# Nanobody replacements against a Bifidobacterium RelE/ParE toxin

A tyrosine on a helix, with acidic residues a turn away on either side, marks this site on a type II toxin-antitoxin system RelE/ParE family toxin from Bifidobacterium. All structures and binding effects described here are computed predictions, not bench measurements.

Target sequence: MIEPSATDWFYMDIERLRRYKPMLAESVYDLLDNHLAEYGGVPVECDPHRLKIGNGCLSGYMECHVESDVLLIYRVVGSRVLVVRLCTHWELYMCRFDPYAWPDPSVEAAEKAAHHMTDERIEATLFEDA

Starting nanobody: QVQLVESGGGLVQPGGSLRLSCAASGFFIKLRGMNWVRQPPGKGLEWVSGISNDGSSTTYADSVEGRFTIIRDNDKKMVYLQMTSLKTEDTAVYYCAREVNKGGRWLIDLSFVEGQGTQVTVSS

Predicted structure:
Amino acid sequence: MIEPSATDWFYMDIERLRRYKPMLAESVYDLLDNHLAEYGGVPVECDPHRLKIGNGCLSGYMECHVESDVLLIYRVVGSRVLVVRLCTHWELYMCRFDPYAWPDPSVEAAEKAAHHMTDERIEATLFEDA
Amino acid sequence: QVQLVESGGGLVQPGGSLRLSCAASGFFIKLRGMNWVRQPPGKGLEWVSGISNDGSSTTYADSVEGRFTIIRDNDKKMVYLQMTSLKTEDTAVYYCAREVNKGGRWLIDLSFVEGQGTQVTVSS
């Protein structure tokens, strides 16, 4: 039997997503209830990957895509499923998370440009190859 | 495989107290509000009380306000209803229910009122 749990971080993350895009938050709750809590996995369409070890925060956890820039960070150990964070690629790369507001995509785009980073380089830094 | 198992009901005299318990499993309880509903004999379901995800906000039906207290313990995956000053009109089967998000709104999910509930009978 699956034993689902969530961090306080995840609670803050899904609440900030719900305020920003309530229909997308509904999709996250559906993923939690109908997949992670049911069988401890995610649909293949979510493109699950493992985060690289030693590469910033949350190394070694699993990630999957709820949407192109909405990442669910989780861990499965036996029957235990822990959901840890819900964030953007840029938040995960910078290891900085606003507890109240979902990031503004235009602000993140400007920060990426100022750091000379592309989405491709960010993903290559964060994820183990499939 | 959502499971909500109620307990703690019984027979009590008017003015008495009971504490109901709800053991939750098979879902991320910490991420949603929880509620108590009841079904009096021969009547439909009626909402009693609700509590937010983290316990910071509680709400009560007018008929129970000041007498009932809803409590949650997310670490133990439990929800409680502390009932005091019980009246004969509180006689009912009590159920706990989770909230679900539909269209960006939180709704009480009555489709998982599946257990036997817990019977509370208040009579002299």

Numbering runs sequentially along each chain, without an antibody scheme. Each trial is built on and compared with the current lead, the best design so far.

## Trial 1: N101F

Predicted affinity rises sharply with N101F, in the binder's third binding loop, CDR3. Asparagine rests only against the target's Y29, whereas phenylalanine also reaches R18, P22 and E26. The broad ring probably suits a surface made of tyrosine, proline and the carbon stems of charged side chains. This variant becomes the current lead.

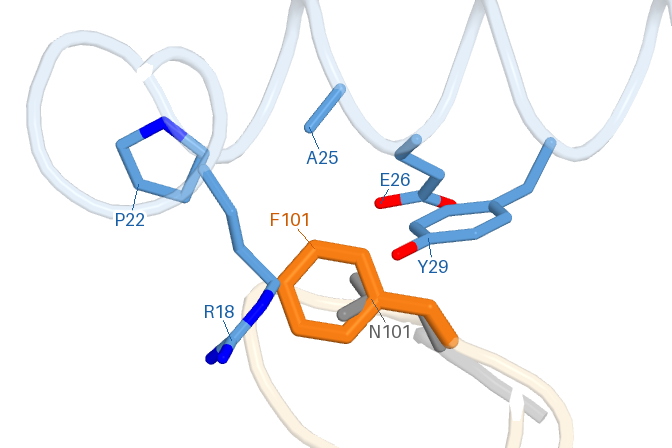
N101F, with the old side chain in gray, the new one in orange, and target R18, P22, A25, E26 and Y29 in blue. In every panel, a dashed line is a polar contact in that particular model; the discussion ignores those that don't recur across predictions.

## Trial 2: F28Y

F28Y, in CDR1, is predicted to be harmful. Tyrosine keeps the ring's contacts with target P4, S5, L32, A37 and V83 and adds a hydrogen bond to the V81 backbone. Burying a hydroxyl in this mostly nonpolar pocket may cost more than the bond returns, and F28 stays.

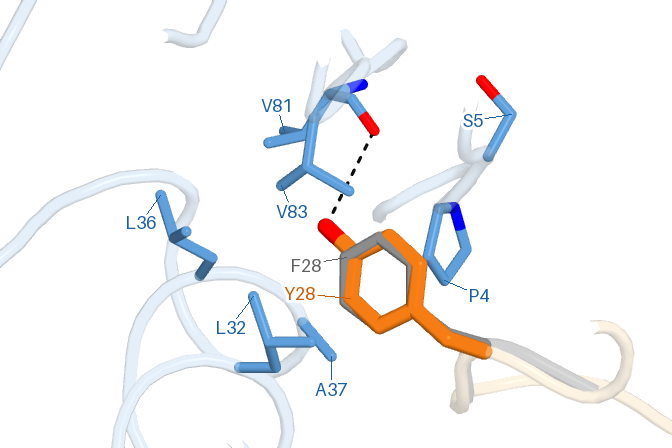
F28Y among target P4, S5, L32, A37, V81 and V83.

## Trial 3: F101V

With F101V, computed binding goes down. Valine touches target E26 but gives up R18, P22 and Y29, probably because it is too short to span the patch. New backbone hydrogen bonds from binder L31 to target Y29 and binder G104 to target E26 do not compensate.

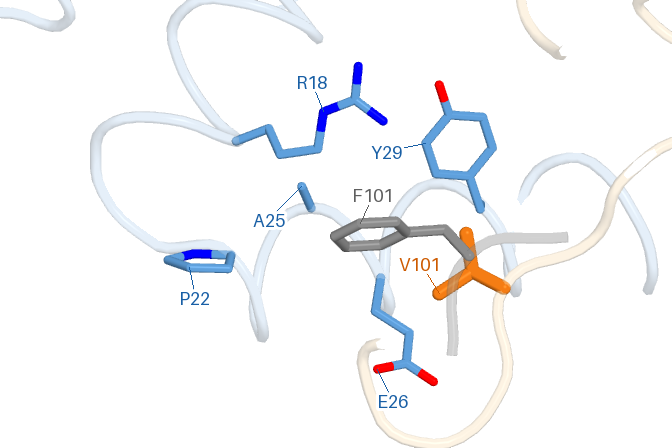
F101V beside target R18, P22, E26 and Y29.

## Trial 4: F27I

Predicted affinity falls steeply with F27I, in CDR1. The phenylalanine only grazes target P4 and A37, and the variant cannot be placed reliably, so contacts do not explain the loss. The ring may support the loop from within.

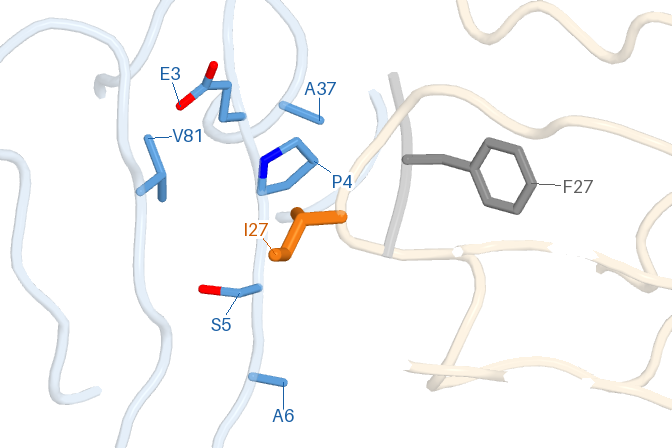
F27I laid onto the earlier design's pose, near target P4 and A37.

## Trial 5: L31D

The CDR1 replacement L31D is predicted to diminish binding greatly. Leucine lies against target A6, F10 and Y11, while aspartate retains only Y11. A short, charged side chain seems poorly suited to this largely aromatic surface.

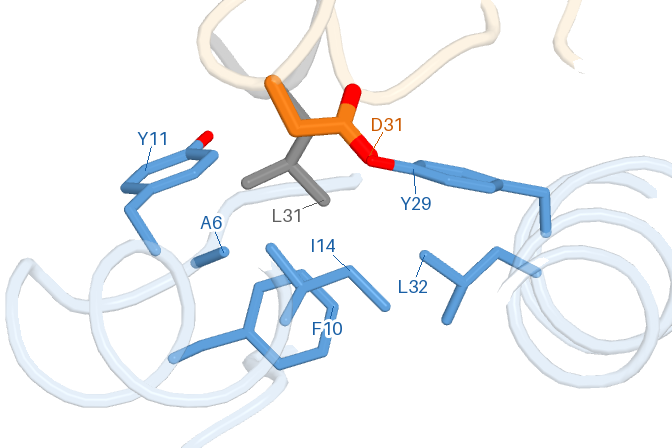
L31D with target A6, F10, Y11 and Y29.

## Trial 6: W106Y

Predicted affinity decreases with W106Y, in CDR3. Tryptophan leans on target Y29, whereas tyrosine lies against R18 and hydrogen-bonds to E15 and R18. Although binder R32 picks up contact with Y29, the new polar bonds compete with water and may be worth less than the larger ring's packing.

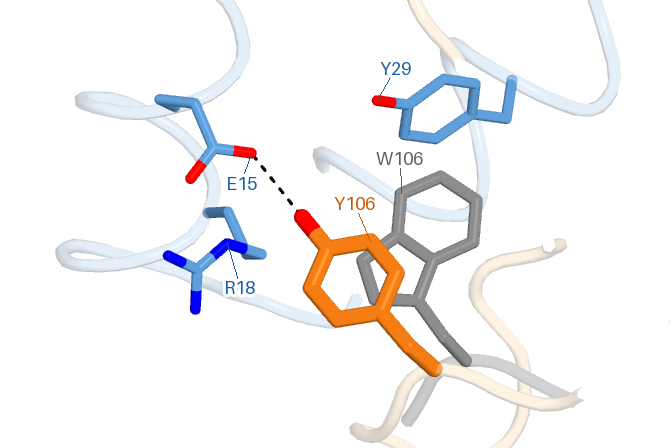
W106Y near target E15, R18 and Y29.

## Trial 7: N53R

N53R, in CDR2, is predicted to boost binding. Arginine stays against target Y11 but loses asparagine's hydrogen bond to it, and binder L31 gains contact with target Y29. That added packing might help, though the contacts leave the cause uncertain. The current lead is now N101F + N53R.

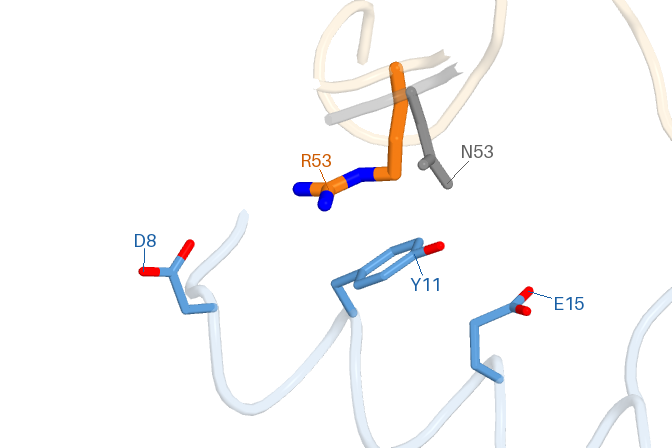
N53R alongside target D8, Y11 and E15.

## Trial 8: F101R

Computed binding goes down sharply with F101R. Arginine keeps target E26 and Y29 and forms a salt bridge with E26, but abandons R18, P22 and A25. Among other shifts, binder G103 loses its backbone hydrogen bond to E26. A charge pair appears to be a poor substitute for the ring's broad coverage, so F101 remains.

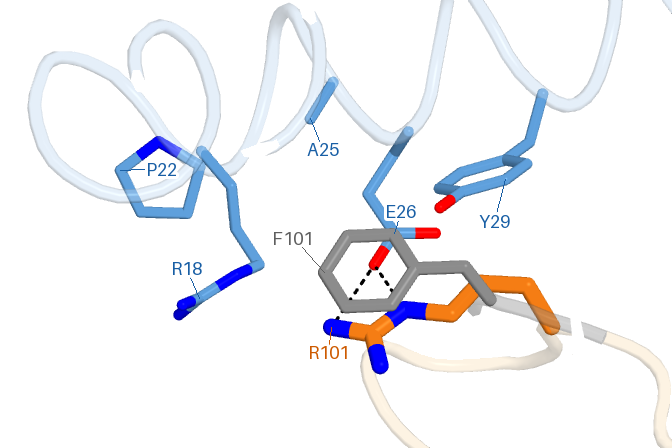
F101R facing target R18, P22, A25, E26 and Y29.

## Trial 9: R53H

Predicted affinity increases with R53H. Histidine rests against target Y11, as arginine does, and also hydrogen-bonds to it. Asparagine makes both kinds of contact too, so histidine's advantage may lie in its flat ring.

Elsewhere, the binder's Q1 backbone bonds to target E38, and its K30 and K77 bond to the target backbone at A6 and P4, respectively. Binder L31 lets go of target Y29, and binder F101 of target A25. The current lead becomes N101F + N53H, relative to the start.

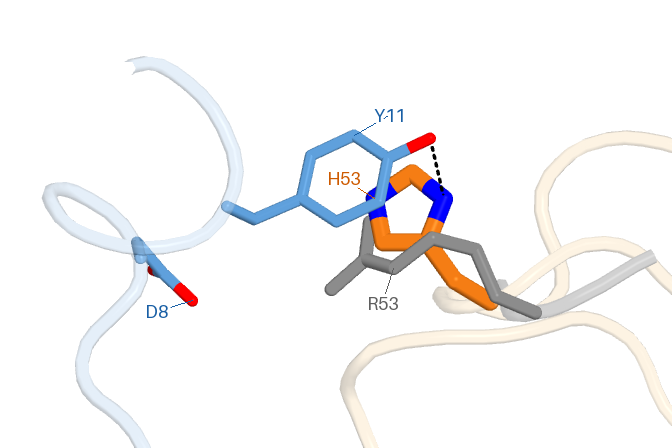
R53H next to target D8 and Y11.

## Trial 10: F28I

F28I is predicted to diminish binding. Isoleucine keeps target P4 and S5 and adds A6, but loses L32, L36, A37 and V83. It seems to stop at the strand edging the pocket that phenylalanine fills. Binder K77 also loses its bond to the target's P4 backbone.

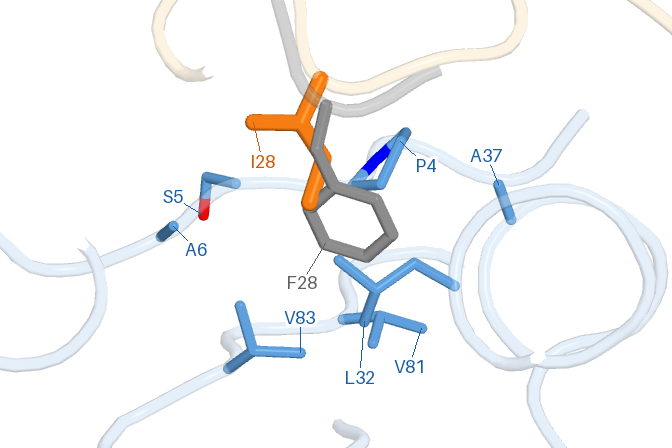
F28I with target P4, S5, A6, L32, A37 and V83.

## Trial 11: F28H

With F28H, predicted affinity falls a long way. Histidine retains target P4, S5, L32 and V83 and hydrogen-bonds to the S5 backbone, but misses L36 and A37. Taken with tyrosine and isoleucine, this suggests that the pocket favors a ring both large and nonpolar.

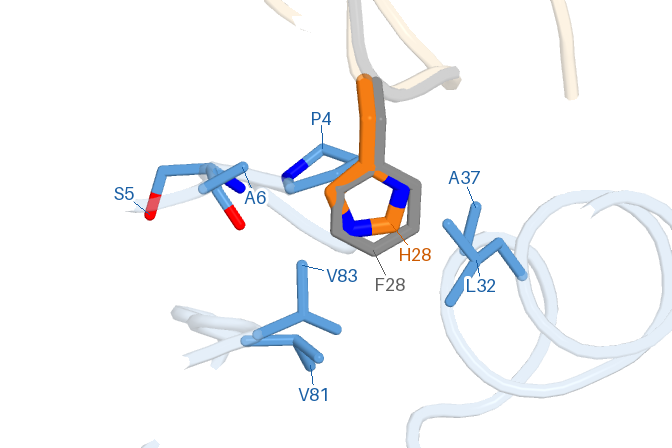
F28H amid target P4, S5, L32, A37 and V83.

## Trial 12: L31K

L31K is predicted to be very harmful. Leucine sits against target A6, F10 and Y11, but the lysine variant yields no trustworthy arrangement to compare. Since aspartate also fares badly, this surface probably disfavors either charge.

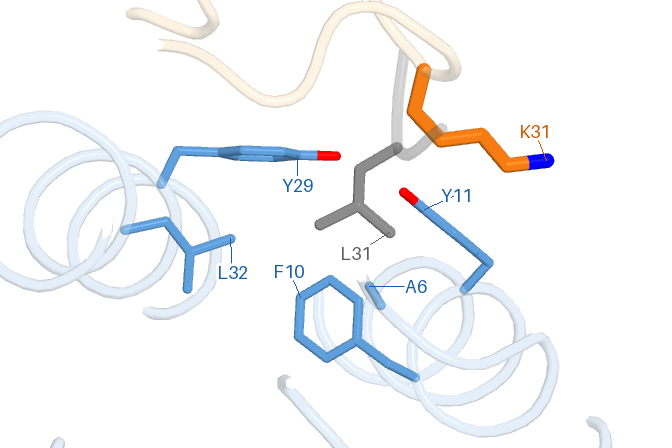
L31K shown with target A6, F10 and Y11.

## Trial 13: G103K

Predicted affinity decreases greatly with G103K, in CDR3. Glycine's backbone hydrogen bond to target E26 disappears, and lysine finds no lasting partner. Farther away, binder F28 loses target L36 and A37, while binder K30 and L31 gain packing. Glycine may allow a turn that is difficult for a residue with a side chain.

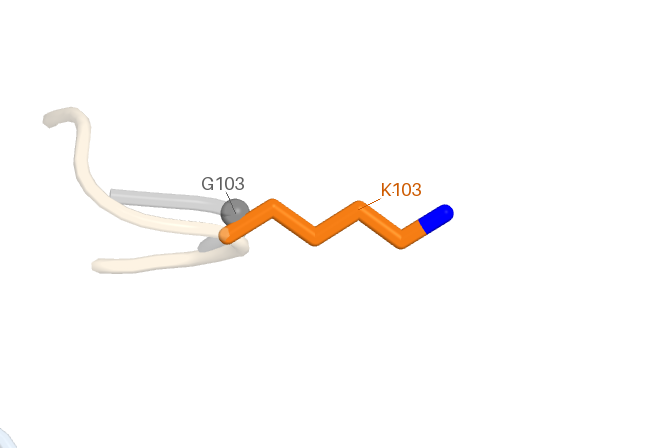
G103K with the old binder laid onto the new pose and no target residue close enough to draw.

## Trial 14: F27P

F27P sends computed binding down steeply. Proline settles against target P4 and A37, which phenylalanine merely brushes. However, binder Q1, F28 and K30 lose their respective contacts with target E38, L36 and A6. As with isoleucine, removing the ring may disturb how CDR1 presents its other residues.

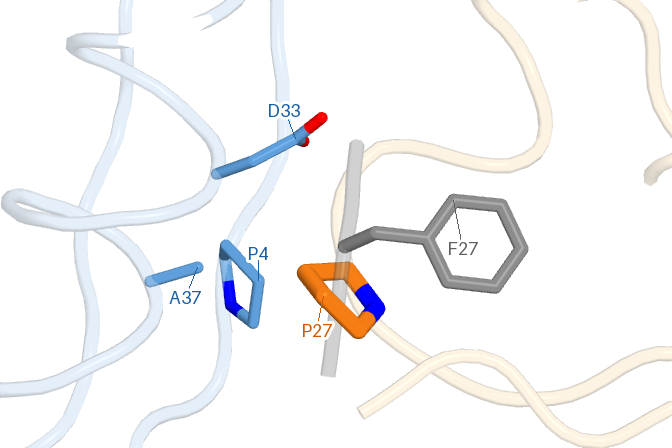
F27P near target P4, D33 and A37.

## Trial 15: H53L

H53L is predicted to diminish binding severely. Leucine touches target E15 and gives up both the packing and the hydrogen bond with Y11. Asparagine, arginine and histidine all stay against Y11, suggesting that it favors a partner with a flat, polar group.

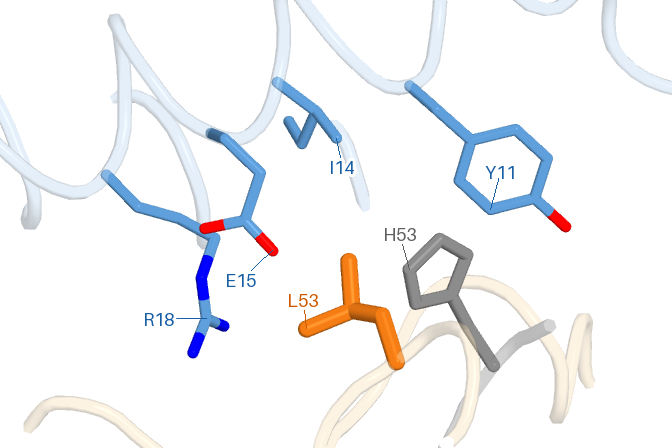
H53L beside target Y11, I14, E15 and R18.

## Trial 16: G26V

Predicted affinity falls sharply with G26V, at the start of CDR1. Glycine hardly meets target P4 and A37, and the variant's placement is too uncertain for contacts to supply a reason. Branched valine may strain a backbone shape that glycine adopts easily.

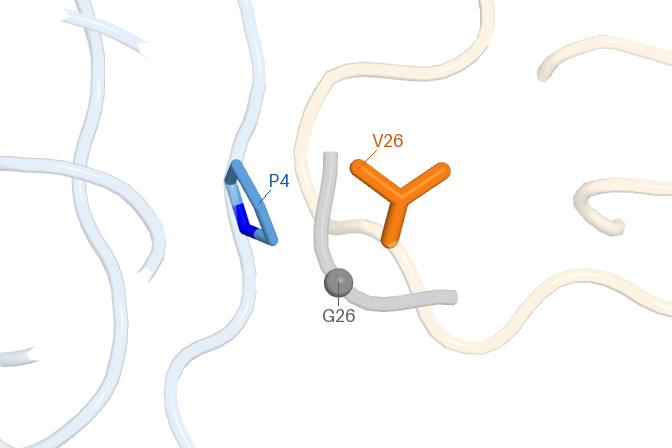
G26V laid onto the earlier design's pose, near target P4.

## Trial 17: L31M

L31M is predicted to be strongly harmful. Methionine keeps target A6 and F10 but loses Y11, and binder Q1, F28 and K30 part from target E38, L36 and A6. With aspartate and lysine also disfavored, the position seems to need leucine's branched shape as well as its nonpolar character.

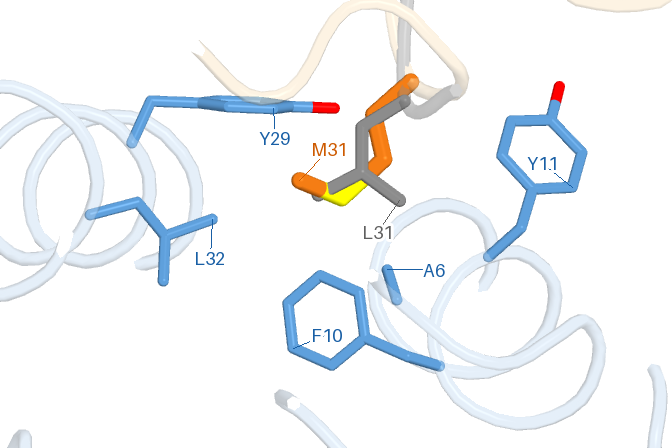
L31M among target A6, F10, Y11 and Y29.

## The final design: N101F + N53H

The best design overall carries N101F + N53H, with predicted affinity far above the start and a confidently modelled interface.

Final sequence: QVQLVESGGGLVQPGGSLRLSCAASGFFIKLRGMNWVRQPPGKGLEWVSGISHDGSSTTYADSVEGRFTIIRDNDKKMVYLQMTSLKTEDTAVYYCAREVFKGGRWLIDLSFVEGQGTQVTVSS

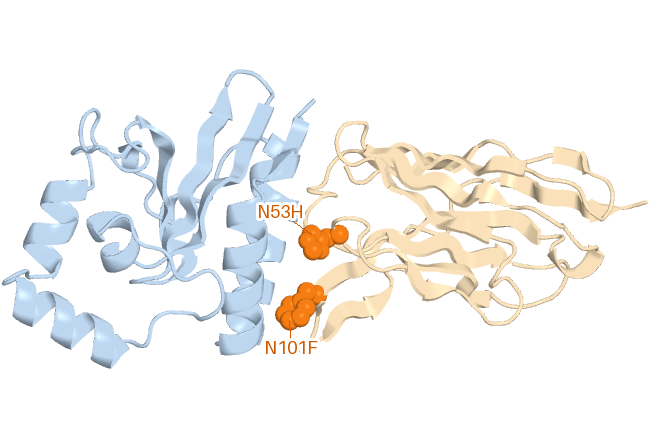
The whole final complex, with the target in pale blue, the binder in pale orange, and the side chains changed by N101F + N53H as orange spheres.

## What this target wants from a binder

The predictions favor well-fitted nonpolar side chains. Binder F28 fills the pocket lined by target P4, L32, L36, A37 and V83, and binder L31 covers target A6, F10 and Y11. Large rings at binder 101 and 106 cover the surface around target R18 and Y29. At binder 53, histidine does best of those tried, both touching and hydrogen-bonding to target Y11.

Salt bridges surround these patches: binder K30 with target D8, binder R32 and R98 with target D33, and binder K102 with target D30. No trial tests their contribution.

The predictions also favor keeping binder G26, F27 and G103, probably for loop shape. They disfavor smaller side chains at 28, 101 and 106, polar groups at 28, and charge at 31 or 101, even where a replacement adds a hydrogen bond or salt bridge.